Mutations in a minibinder directed at a Clostridium MarR family regulator

The binder covers a helical surface of its target, a MarR family winged helix-turn-helix transcriptional regulator from Clostridium. Aliphatic side chains line one part of this surface, while aromatic and charged side chains mingle in the adjoining part.

Target sequence: MKSGLDKNKLPGYLIHQIAHKFRVKYDKKLDNYNITCSQIKAMRCLWDKDGIIQNEILNQVDIKPSSLTKLIGILSEKGLVEKRTDEKDARNNLIFLTSKGREIEKETWGIVLGMEQELTEGFSEDEKNTLISFLIRMLNNLEK

Starting binder sequence: MSFVIVFLILFLSFFPEFKSRSGKKKREAAAKEFKELLEKYQSGSGDADEIDRKFFRFFLRFF

Computed backbone of the complex, before any changes:
Amino acid sequence: MKSGLDKNKLPGYLIHQIAHKFRVKYDKKLDNYNITCSQIKAMRCLWDKDGIIQNEILNQVDIKPSSLTKLIGILSEKGLVEKRTDEKDARNNLIFLTSKGREIEKETWGIVLGMEQELTEGFSEDEKNTLISFLIRMLNNLEK
Amino acid sequence: MSFVIVFLILFLSFFPEFKSRSGKKKREAAAKEFKELLEKYQSGSGDADEIDRKFFRFFLRFF
Repeated sequence: MKSGLDKNKLPGYLIHQIAHKFRVKYDKKLDNYNITCSQIKAMRCLWDKDGIIQNEILNQVDIKPSSLTKLIGILSEKGLVEKRTDEKDARNNLIFLTSKGREIEKETWGIVLGMEQELTEGFSEDEKNTLISFLIRMLNNLEK
Repeated sequence: MSFVIVFLILFLSFFPEFKSRSGKKKREAAAKEFKELLEKYQSGSGDADEIDRKFFRFFLRFF
């Protein structure tokens, strides 16, 4: 069974392999900025809305509360976020982005853009449009 | 704009795990948001950079 399959003819396998290779390269490029995928996931919430409580971040990420607390501490130590006591409820801390934290979004965006361009290097516009239509059709088939 | 291919590939690769690990409410909300982004992308309406940024931020939920 394992050795009898031609994996190069399995679109689902190829899609998975491309996604895996993208993830590995993405993680490696983030390492160059001393930031992890988990740190970016937490910061994502703040790029949309600054000055929110930790519970609002927790509702948007799928990790344990204790893990998020440690992660926020790491981001604060790196100067990417800062905590401020909520004036209306001293039991809560509001989480804000620093200027350095805002620059990370721009850098992360640049990483993804560059990898997309590398992935499709040499494709014509027609080839890209056809590929997009096929990928959307696969997605729609999964929702039946 | 040209970001959508990577995001489609990643979403298709993650879809089975997404279905099995997320609750029905989270799955339905994510699928609706993704479809709305795809419709805006396919129609060519709106700011292309804003659409790409929304795909990027959608990507960050899962990766």

The binder has 63 residues. Its helix 1 lies against target I15, F22, E116, I132 and L135, helix 2 meets target I136, L139 and E143, and helix 3 covers target Y26, R44, W47 and W109. All structures and changes in binding described here come from computation, not from measurement. Each mutant is compared with the parent sequence, meaning the best design up to that point.

1. I5H/L8F/I9V/Y41E is predicted to bind far more weakly than the starting design, which remains the parent sequence. In the parent, binder I5, L8 and I9 rest on a hydrophobic patch that includes target I15, I18, L131, I132 and L135, and binder Y41 grazes target I132. The mutant cannot be placed reliably. Added polarity and altered side-chain shapes may spoil the fit, but no single mutation can be blamed.

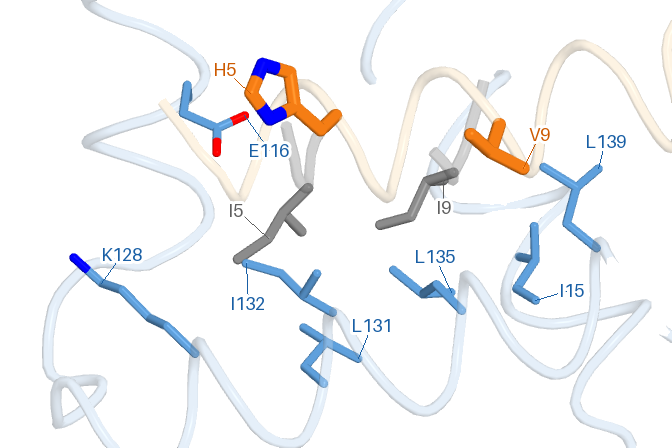
I5H and I9V overlaid on the parent pose near target I15, E116, I132 and L135, with old side chains gray, new ones orange and target residues blue. Throughout, dashed lines are the polar contacts of just the one model drawn; the text goes by what most predictions agree on, which may be fewer bonds.

2. I5Y/R57E gives a large predicted loss and is discarded. Binder I5 normally fits among target T120, K128, L131 and I132, while binder R57 forms salt bridges with target D48 and E105. No dependable model of the mutant complex emerges, although tyrosine could crowd the first site and glutamate could be repelled at the second.

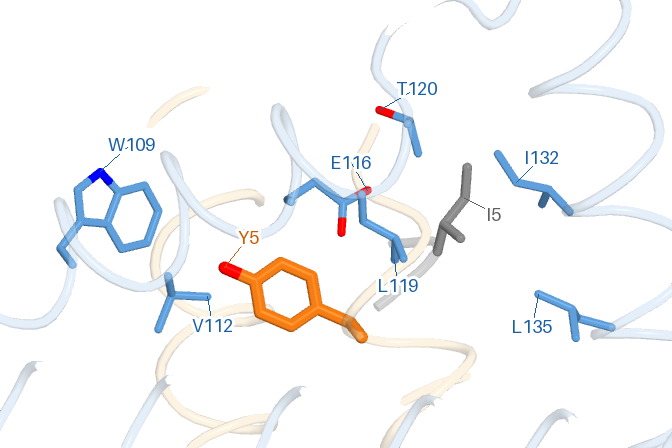
I5Y overlaid on the parent pose near target E116, T120 and I132.

3. F3E/L12F/R57E ranks far worse than the parent sequence. Binder F3 had leaned on target W109, L113 and E116, and binder L12 on target I15, L135, M138 and L139. The new contacts are uncertain. Both glutamates would lie near acidic target residues, which suggests repulsion, but their effects cannot be separated from that of the bulkier residue 12.

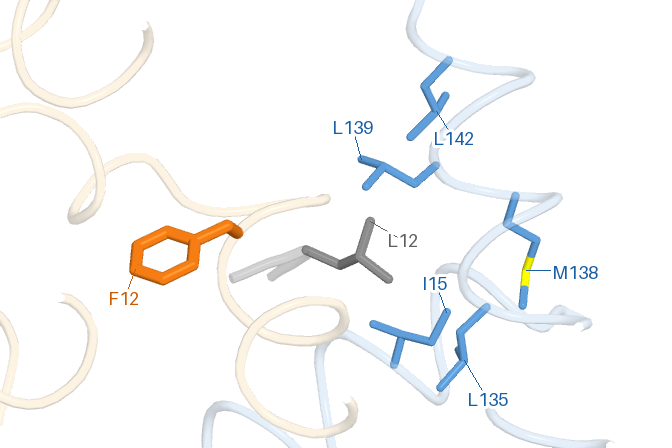
L12F with target I15, L135, M138 and L139.

4. Q42Y/F63A is expected to hurt binding and is not kept. Binder Q42 lies against target I136, whereas the tyrosine only brushes target I132 and I136. Binder A63 exchanges the faint contacts of phenylalanine for backbone hydrogen bonds to target R23 and K41. Elsewhere, binder S2 gains contact with target L113 and binder S13 loses its hydrogen bond to target H16. These mixed changes do not clearly explain the loss.

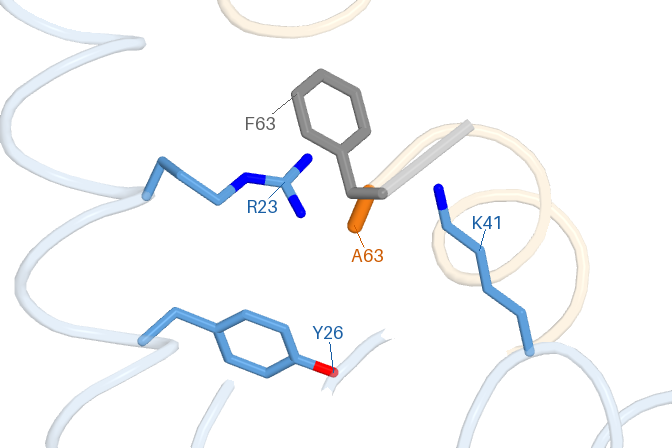
F63A with target R23, Y26 and K41.

5. F3I/I9R/F59L/F63Y is far inferior by the score, and its position on the target is unresolved. Arginine would bring a charge to the nonpolar site that target I15, I18, A19 and L135 form around binder I9, a plausible cause. However, the mutant also removes aromatic rings from beside target W109 and F22 and alters the loosely engaged binder residue 63.

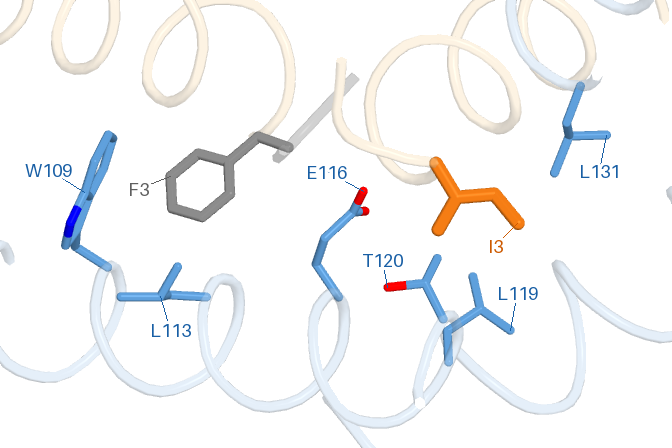
F3I overlaid on the parent pose near target W109, L113 and E116.

6. For V4N/V6R/S13L/D52I, the prediction is much weaker binding, with no trustworthy arrangement of the complex. In the parent, binder V4 touches target I132, and binder V6 sits against target F22 while its backbone bonds to target E116. Polar replacements probably suit these positions poorly. Leucine also cannot keep the hydrogen bond from binder S13 to target H16, and the effect of D52I beside target W109 is unknown.

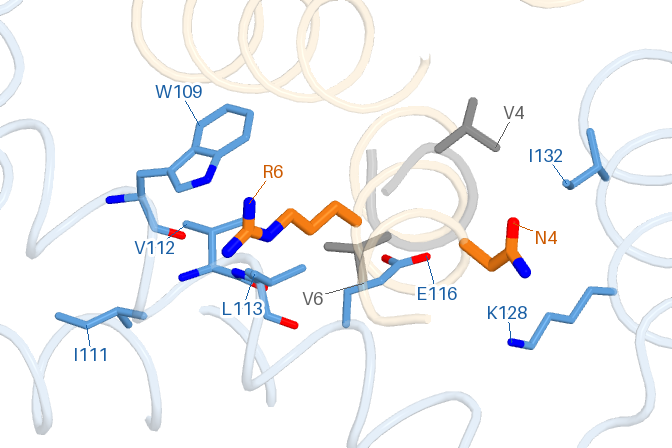
V6R and V4N overlaid on the parent pose near target V112, E116 and I132.

7. L10Q/F11M/L12H/F63Y ranks far worse, so the starting design is still the parent sequence. Binder L10 covers target A19 and F22, and binder F11 and L12 converge on target L139. Without a reliable structure, the inference is that glutamine and histidine are too polar for the surfaces the leucines occupied, though the other mutations may contribute.

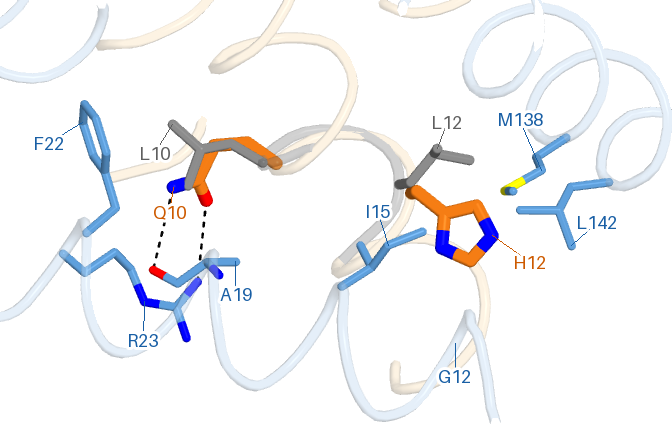
L12H and L10Q with target I15, A19, F22 and M138.

8. F11Y/K35R is predicted to bind more tightly and becomes the parent sequence. Binder Y11 preserves the contact that phenylalanine made with target L139. Where binder K35 simply lay against target E143, arginine forms a salt bridge with it and a hydrogen bond to target N140. The broad guanidinium group can engage neighbouring polar partners at once, which may explain the gain, although K35R is not tested alone.

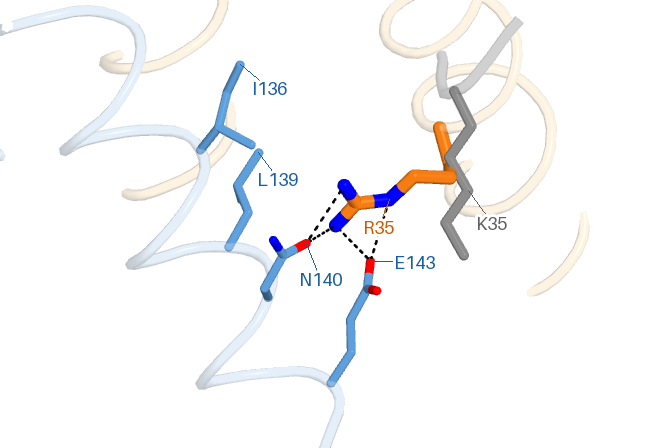
K35R with target L139, N140 and E143.

9. F3M/Y11G/F56A/R61Y brings a predicted loss and is set aside. Binder M3 keeps target V112 and L113 but lets go of W109, and binder G11 has no side chain to cover target L139. Binder A56 scarcely reaches target W109, against which the phenylalanine had rested, and binder Y61 gives up the contact with target R44. Reduced aromatic packing is a likely explanation.

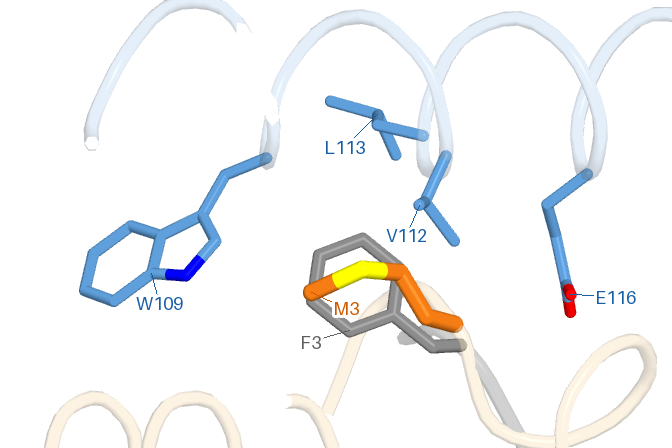
F3M with target W109, V112 and L113.

10. I5R/R35N/F59W/F63Q is expected to hurt greatly, and the mutant has no well-defined placement. It puts a charge where binder I5 met target L131 and I132, and removes the arginine that paired with target E143. Either could be costly. The substitutions at binder F59 and F63, both beside target Y26, cannot be judged separately.

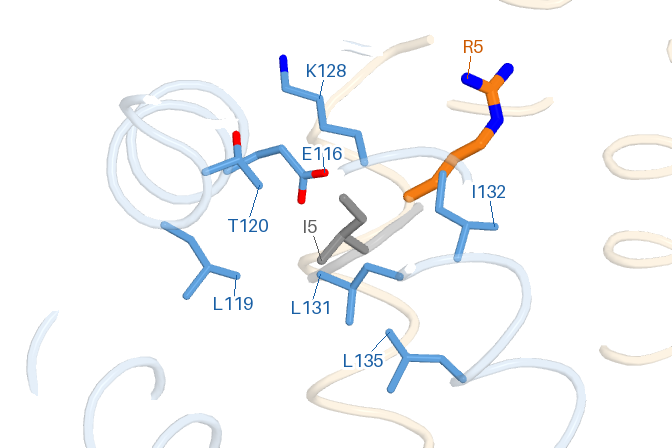
I5R overlaid on the parent pose near target E116, K128, L131 and I132.

11. By the score, F3P/R53D is inferior to the parent sequence. Binder P3 still touches target W109 and V112 but trades L113 for E116. Binder R53 had rested on target W109, and the shorter aspartate finds no lasting partner. Thinner coverage of that tryptophan may outweigh a new backbone hydrogen bond between binder V4 and target E116.

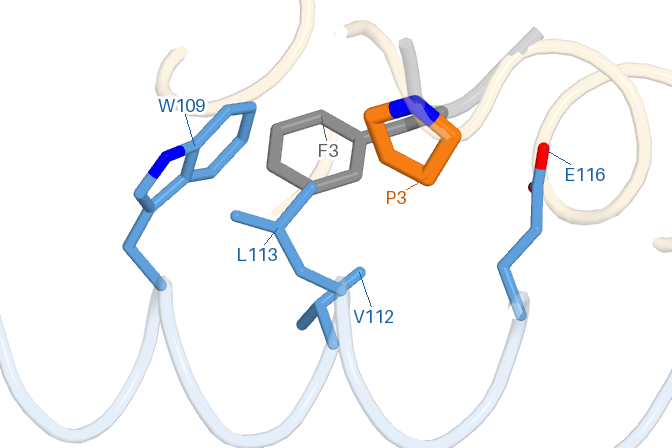
F3P with target W109, V112, L113 and E116.

12. S13A/F14Y/F56Y yields a predicted gain, and all three mutations are carried forward. Binder Y56 retains the packing on target T108 and W109, extends it to Y26, W47, E105 and V112, and forms hydrogen bonds to target Y26 and T108. A ring with a hydroxyl seems well matched to this partly polar site, though its share of the gain is not isolated. Binder A13 replaces the hydrogen bond to target H16 with packing on I15 and H16, and binder residue 14, previously free, now skims target A19 and R23.

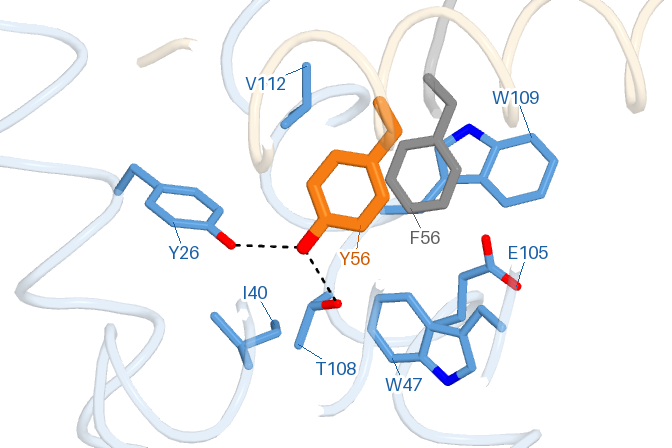
F56Y with target Y26, W47, T108 and W109.

13. L8E/L10I/R61Q is predicted to bind more weakly and is dropped. Binder E8 stays on target L135 but loses I136, leaving a carboxylate against a nonpolar surface, the most plausible cost. Binder I10 keeps the leucine's partners, target A19 and F22. Binder Q61 removes a positive charge from beside target R44, but also most of the contact there.

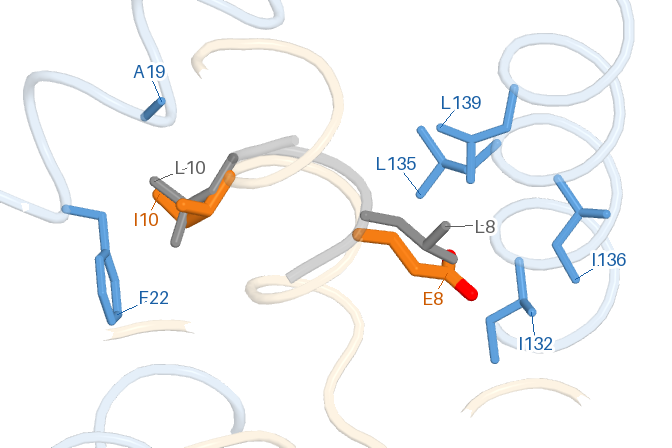
L8E and L10I with target A19, F22, L135 and I136.

14. I5P/K19A/D52G/F59W ranks better and is adopted as the parent sequence. Binder P5 loses the backbone hydrogen bond to target E116, yet still sits against E116 and I132. Unlike the histidine, tyrosine and arginine tried here, proline is compact and nonpolar, which may be why it is tolerated. Binder W59 adds target R23 to the contacts with F22 and Y26. Binder G52 largely withdraws from target W109 as binder D49 gains a hydrogen bond to it, and binder residue 19 has no stable contact in either form. The gain belongs to the set as a whole.

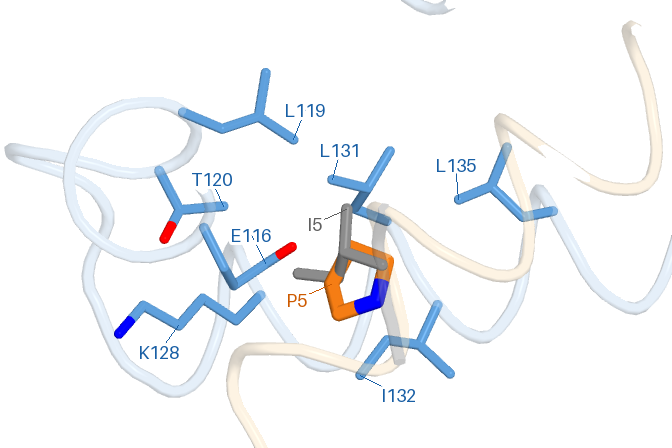
I5P with target E116, L131 and I132.

15. K26E/A31R leaves predicted binding essentially unchanged, and the parent sequence stands. Binder residue 26 has no persistent target partner before or after. Binder R31, unlike the alanine, reaches target E143 and forms a salt bridge. That glutamate already pairs with binder R35, so another arginine may add little, or the two mutations may offset each other.

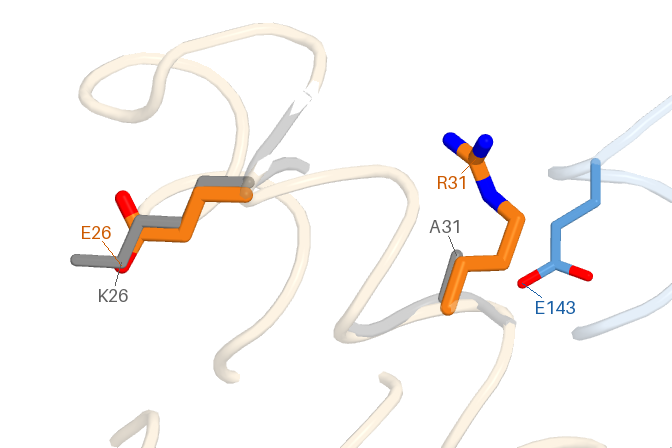
A31R and K26E with target E143.

16. With I9V/D49W/R57H/L60W, the design ranks worse and is not retained. Binder V9 keeps the isoleucine's partners and adds target A19, while binder W60 spreads beyond the leucine's site to target Y26, C37 and K41. However, binder H57 replaces the salt bridges to target D48 and E105 with a hydrogen bond to E105, and binder W49 swaps the hydrogen bond to target W109 for packing. Binder Y56 and W59 also lose packing on target Y26 and F22, respectively. The added bulk apparently does not make up for these losses.

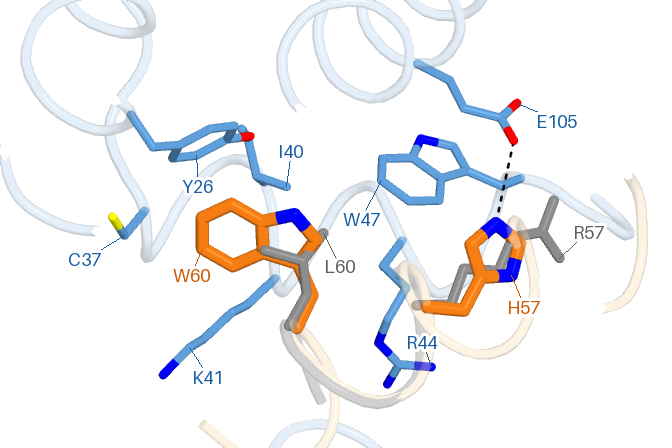
L60W and R57H with target Y26, K41, R44, W47 and E105.

17. V4I/R27A/A31R/Q42L is expected to help, and its mutations are kept. Binder I4 reaches target I132, which the parent's valine does not hold, and binder L42 settles on target I136, which glutamine only grazed. Binder R31 lies against target E143, binder Y11 gains a hydrogen bond to the same glutamate, and binder residue 27 stays out of contact. Since A31R brought no clear benefit alongside K26E, better aliphatic packing is the likelier, though unproven, source of the gain.

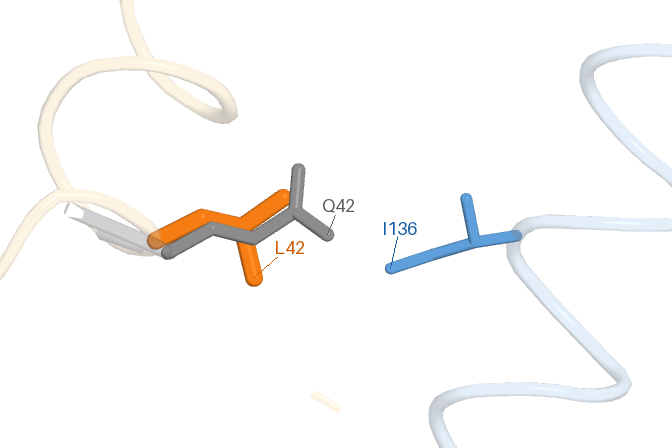
Q42L with target I136.

Mutant 17 is the best design overall and is predicted to bind far more tightly than the start. It carries V4I/I5P/F11Y/S13A/F14Y/K19A/R27A/A31R/K35R/Q42L/D52G/F56Y/F59W.

Final binder sequence: MSFIPVFLILYLAYFPEFASRSGKKKAEAARKEFRELLEKYLSGSGDADEIGRKFYRFWLRFF

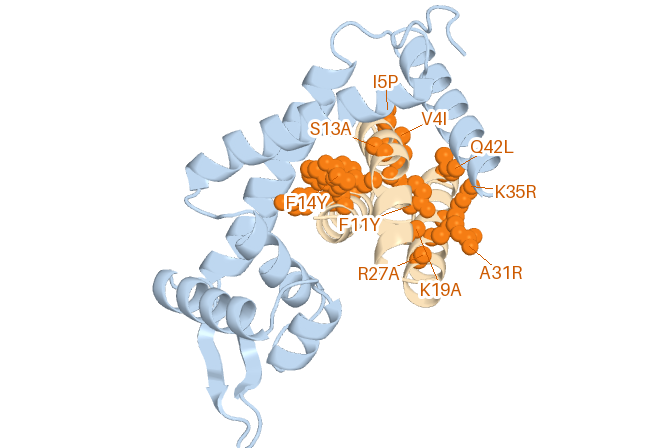
The whole final complex, with the target pale blue, the binder pale orange and side chains that differ from the start shown as orange spheres.

The predictions favor a hydrophobic face on binder helix 1. Aliphatic residues at positions 6, 8, 9, 10 and 12 cover target I15, I18, F22, L135 and L139, and compact nonpolar residues at binder positions 4, 5 and 42 extend the coverage over target I132 and I136. Aromatic side chains are favored at binder position 3 against target W109, at 11 against target L139 and at 59 against target F22 and Y26, with tyrosine at 56 to bond with target Y26 and T108. Arginine suits binder position 35, beside target N140 and E143, and position 57, beside target D48 and E105.

Because every mutant combines several mutations, these preferences remain inferences. On that basis, the predictions argue against charged or strongly polar residues on the hydrophobic face of helix 1, against shrinking the side chains at binder positions 3, 11 and 56, and against removing or reversing the positive charge at binder position 57.